We start with an 81-residue helical minibinder, set against a STAS/SEC14 domain-containing protein from Sphingomonas.

Here is the target: MHTITTDLATGIIEVDASGFWTIEHVEEFLRDLEREGRRVLATGKRHMLLCNFSKSAIQPQEVIAMLQRAAVTMPLKSRKVALYTDGKLARLQVKRIASVRDDMAVFDDRETALAWMLADAPV

And here is the starting design: SKETAKELEKKLEGEEMMEDFLKATLEVLAAAQREDYKKARKIALDLYKEKKGKYSPEAFAAFFKFFKAIIKDIKEQIAAQ

Structure prediction before any mutation:
């Protein structure tokens, strides 16, 4: 299952992942994510994505592969992606997801993930 | 299965061990999602046969508890669909 919360003021879309996902669930998630990304875009900014994997099971490899492809091929890409989990095995799996883009990073908790996302000052 | 995952993770020492158990977990998940529980069990037993001299009995005991929890959770999730 997933829940999505969008903060239009910051442009942050927060995702909580739980349970075991199927390919059909990934498709539903990506549709929901694109909808929320367009809501942020309508305010004149690109979204950032904060993903909580702390309640997620270890996902099947086909799910991880689809998420990796989507991170590269989605029409409306996030500006930054932070993924966090407190599990050792889950961390290896989310690192595989994050490896496909330089603007994706993995953290142990929400606080450090959010701090990294908000530290993005104009350079 | 988060509790059994945490107990297993306490027994995991080093990157090679974590990768071996993660690989086996991913293969178990793939088999269980196709409802091939005989194959899922064989994958778990094959890890034991291959690595029992390399990793502690306590690590394998924790892994089999985690394996049983995964199978239970997958069956419940499929039944709820």

The binder's first helix lies along target residues D86 to L89. Its second runs past the target's L92, I58 and P60, and its fourth meets the target's F20. Every structure and effect we discuss comes from computation, and none has been checked by experiment. We compare each variant of the binder with the best design so far, which we call the template.

## L29V

We begin in helix 2, where L29 rests against the target's F20, I58 and Q59, and we shorten it to valine. This variant is expected to be a much stronger binder, and it becomes the template. V29 touches target F20 and P60, and its smaller size probably lets the helix settle better against these loops.

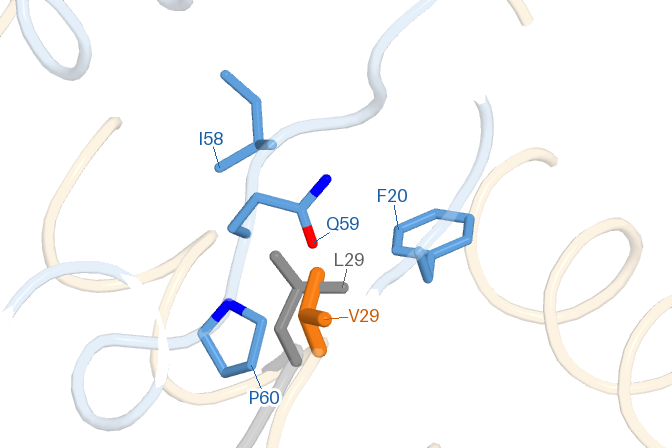
L29V beside target F20, I58, Q59 and P60, with the old side chain gray, the new one orange and target residues blue. Throughout, dashed lines are the polar contacts of just the one model drawn; a bond that most other predictions lack is treated as absent in the text.

## Q33R

One turn along, Q33 hydrogen-bonds to the backbone of target W21 and leans on P60. With arginine here, we expect a much weaker binder. The variant cannot be placed reliably on the target, perhaps because the longer, charged side chain cannot reproduce glutamine's hydrogen bond.

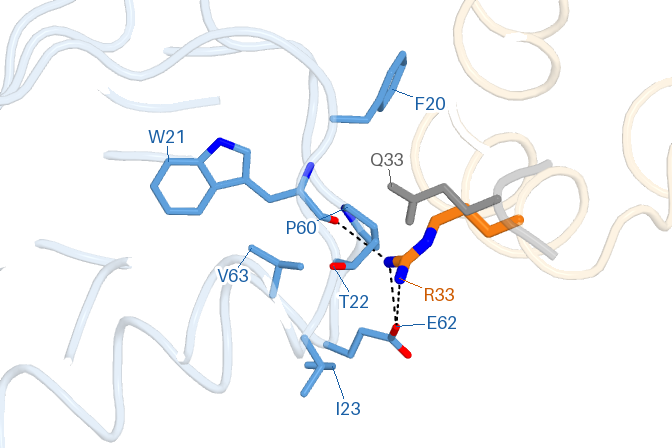
Q33R near target W21, P60 and their neighbours.

## I74E

In helix 4, I74 lies against the ring of target F20. Changing it to glutamate gives a much weaker predicted binder. No dependable arrangement of the complex emerges, and the likely trouble is burying a charge against a nonpolar ring.

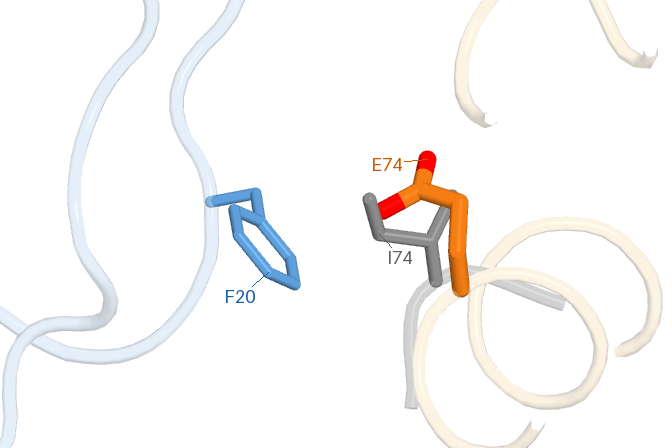
I74E beside target F20.

## L26F

Back in helix 2, L26 touches target P60. What about phenylalanine? The prediction is a much weaker binder. The ring reaches target I58, Q61 and R96, but new contacts need not be good ones: it may be too bulky for this partly polar spot.

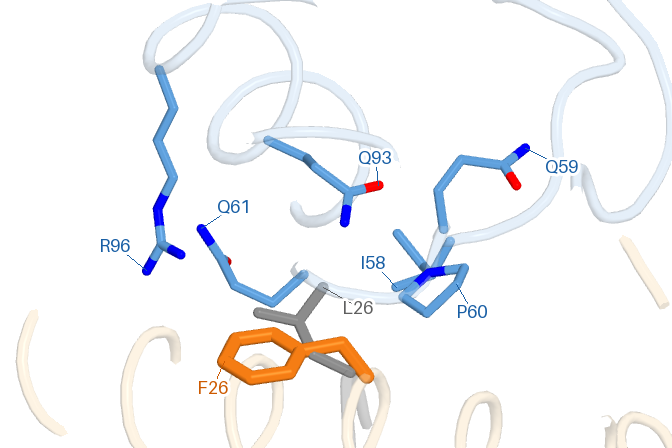
L26F among target I58, P60, Q61 and R96.

## Q77L

Q77, in helix 4, both touches target F20 and hydrogen-bonds to its backbone. Leucine in its place is expected to make a much weaker binder. It cannot form that bond and only grazes F20. Binder Q33, R34 and I70 also lose their respective contacts with target W21, E62 and F20, suggesting that the glutamine steadies this whole region.

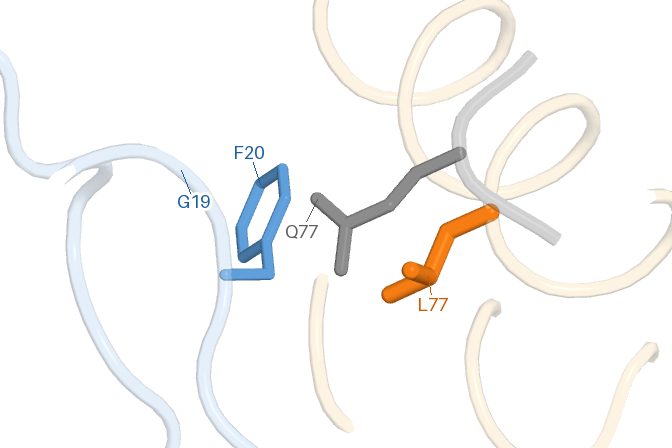
Q77L beside target G19 and F20.

## E19M

Next, methionine replaces E19 in helix 2, a salt-bridge partner of target R96. We expect a weaker binder. M19 merely brushes target L92, and the bridge from binder R34 to target E62 goes too. Leaving R96 without a countercharge is a plausible cost.

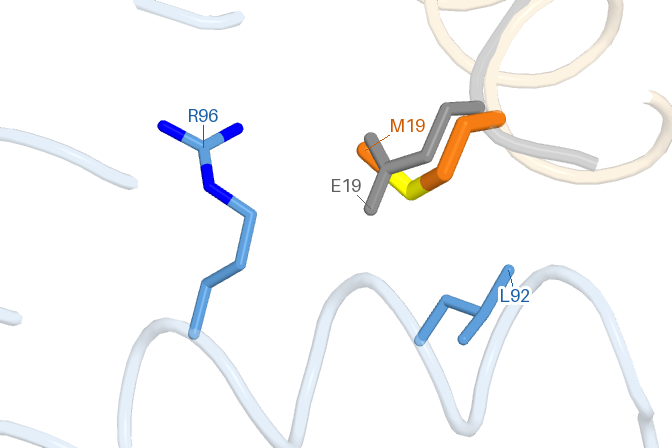
E19M with target L92 and R96.

## R34K

Now we take R34 itself, the helix 2 partner of target E62, and make it lysine. Predicted binding is about the same, so the template keeps arginine. K34 has no lasting target contact, which suggests that this salt bridge contributes little.

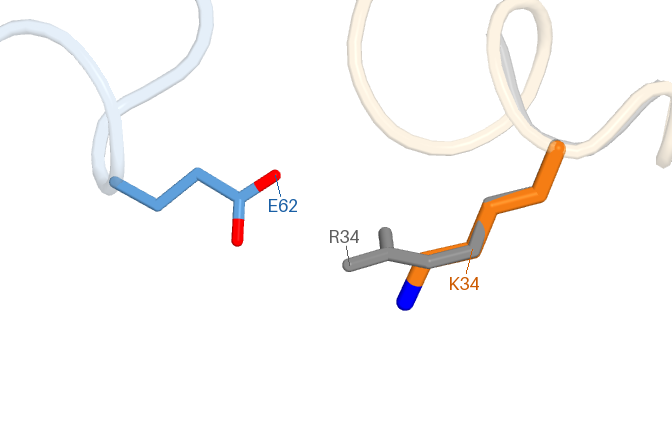
R34K near target E62.

## K6E

In the current template, K6 of helix 1 only skims target D86. Reversing its charge with glutamate leaves expected binding essentially unchanged, and we keep lysine. E6 finds no regular partner, so the position seems tolerant.

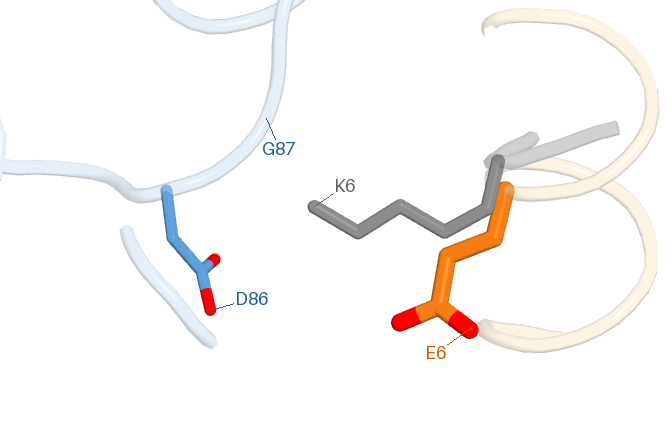
K6E near target D86 and G87.

## I71T

I71, in helix 4, has no sustained contact with the target. A threonine here is expected to give a weaker binder. It makes no sustained contact either, so the interface does not explain the result. Isoleucine may help support the binder's own fold.

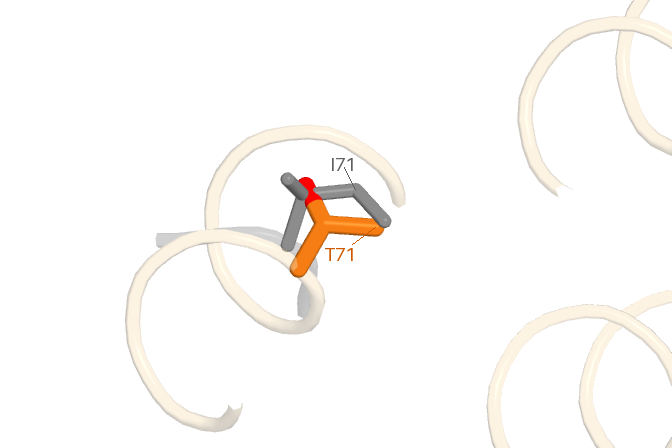
I71T, with no target residue close enough to show.

## E19L

We return to E19 and its salt bridge with target R96, this time trying leucine. The variant comes out as a weaker predicted binder. L19 hardly reaches target L92, while binder L22 gains a contact with target Q93 and binder R34 loses target E62. Since that last bridge seemed dispensable, both mutations at position 19 point to the lost pairing with R96.

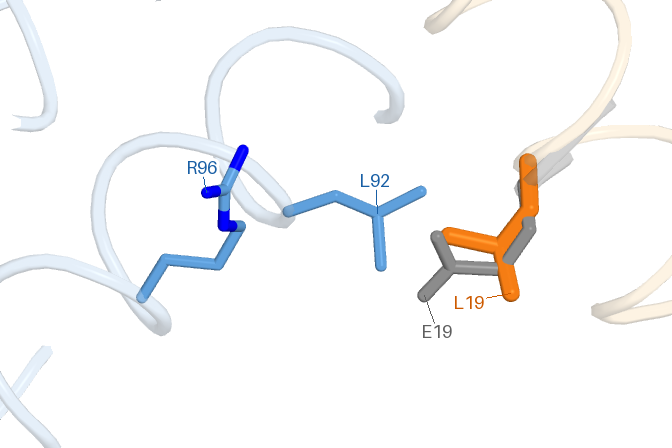
E19L with target L92 and R96.

## L22V

L22, in helix 2, nestles against target I58 and L92. Trim it to valine, and we expect a much weaker binder. Its placement becomes uncertain. Valine is presumably too short to span these two hydrophobic residues, although the same substitution helped at position 29.

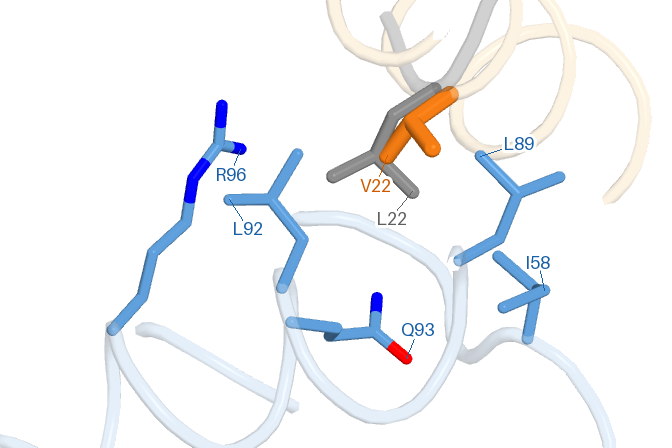
L22V laid onto the template's pose, near target I58, L89 and L92.

## V29W

Now V29, which touches target F20 and P60, becomes tryptophan. This is expected to be a much weaker binder, and it has no trustworthy docking geometry. With valine ahead of both leucine and tryptophan, the simplest reading is that space here is tight.

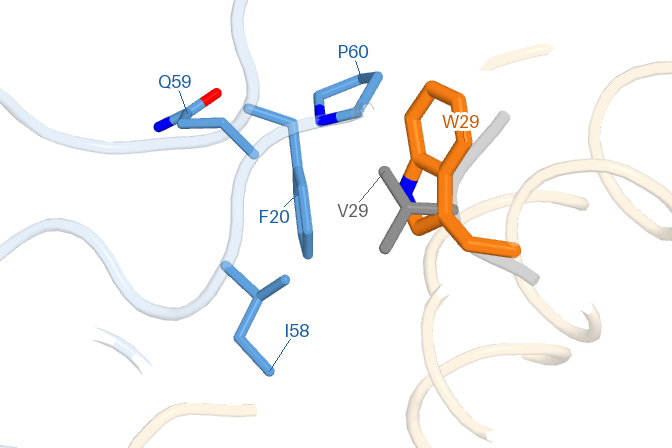
V29W among target F20, I58, Q59 and P60.

## E9A

From helix 1, E9 lies against target G87 and K88 and hydrogen-bonds to the backbone of K88 and L89. Cutting it back to alanine weakens predicted binding greatly. No clear binding mode remains. Glutamate probably caps the start of a target helix, where exposed backbone NH groups welcome a negative charge.

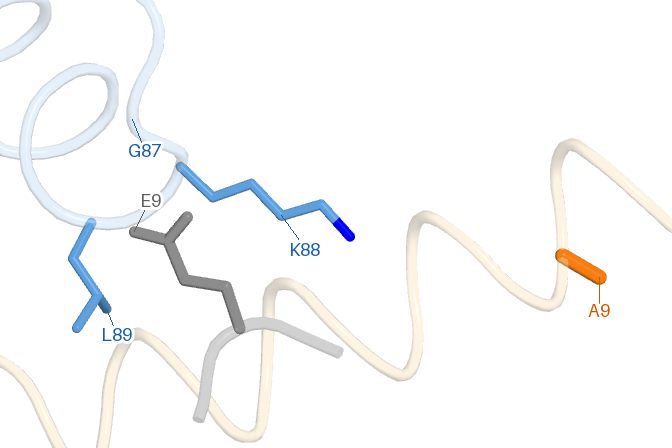
E9A laid onto the template's pose, beside target G87, K88 and L89.

## Q33S

We revisit Q33, with its hydrogen bond to target W21 and its contact with P60, and try serine. A much weaker binder is predicted. S33 keeps no hold on the target, and binder I70 loses target F20. Taken with arginine, this suggests that glutamine's reach and amide group both matter.

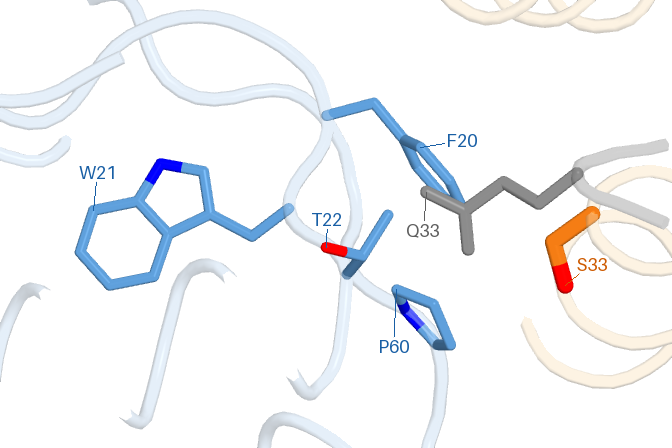
Q33S near target F20, W21, T22 and P60.

## L8G

L8, in helix 1, makes only glancing contact with target L89. The glycine variant is expected to be a much weaker binder. It cannot be positioned with confidence, and so slight a contact hardly explains that. Glycine may destabilize the helix that presents binder E9.

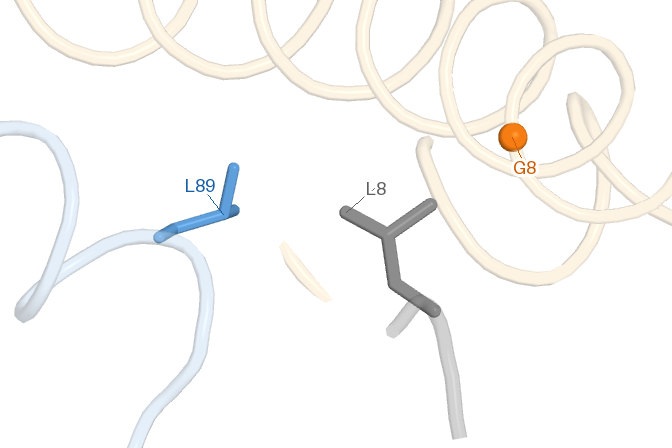
L8G laid onto the template's pose, beside target L89.

## L26E

We come back to L26, next to target P60, and put in glutamate. We expect a much stronger binder, and this becomes the template. E26 hydrogen-bonds to target Q93 and forms a salt bridge with R96, which binder E19 gives up. Binder L22 also gains contact with Q93. Glutamate likely satisfies these polar side chains as neither leucine nor phenylalanine can.

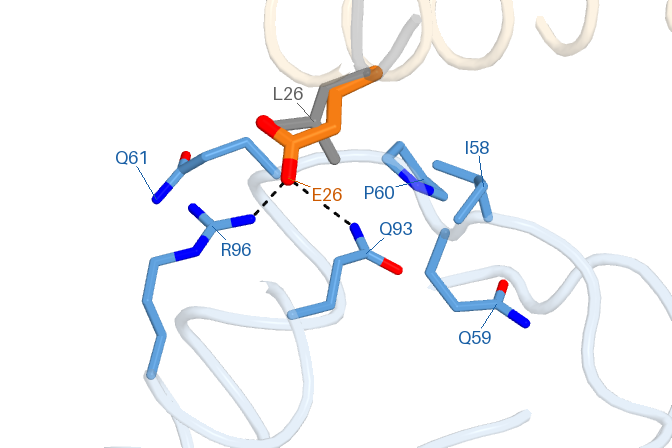
L26E among target P60, Q93, R96 and their neighbours.

## K2Q

In helix 1, K2 hydrogen-bonds to the backbone of target S54 and pairs with D86. With glutamine, the variant is expected to bind about as well, and the template stays. Q2 bonds to the backbones of target S54 and K55 and rests against K55, perhaps offsetting the lost salt bridge.

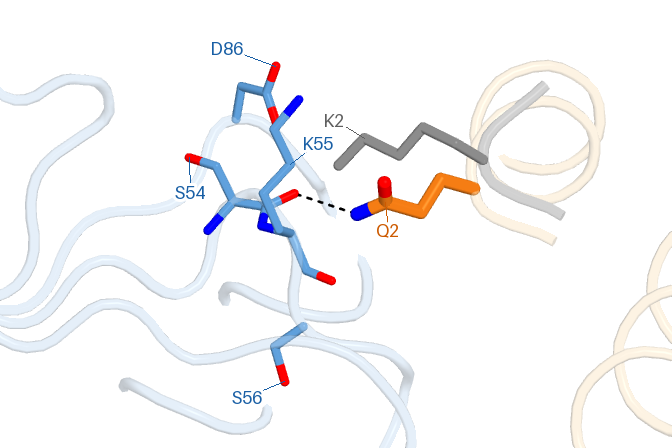
K2Q near target S54, K55, S56 and D86.

## What this target wants

The best design carries L29V and L26E, and is expected to be a much stronger binder than the start.

Here is its sequence: SKETAKELEKKLEGEEMMEDFLKATEEVVAAAQREDYKKARKIALDLYKEKKGKYSPEAFAAFFKFFKAIIKDIKEQIAAQ

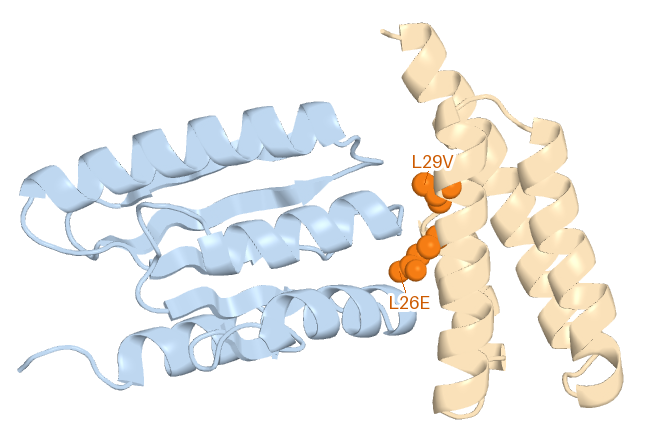
The final complex, with the target pale blue, the binder pale orange and the side chains from L26E and L29V as orange spheres.

So what do the predictions favor? First, hydrophobic side chains sized to their sites: leucine at binder position 22 against target I58 and L92, a compact valine at 29 against F20 and P60, and isoleucine at 74 on F20. Second, polar groups that reach the target's backbone: binder E9 to K88 and L89, Q33 to W21, and Q77 to F20. Third, an acidic partner for target R96, best supplied here by binder E26, which also reaches target Q93.

The predictions disfavor large aromatic rings at binder positions 26 and 29, a shorter side chain at 22, a negative charge at 74, and the replacements tried at 9, 33 and 77. They also favor keeping binder L8 and I71, possibly for the sake of the fold. Binder positions 2, 6 and 34 look more forgiving, though each is tested with only one mutation.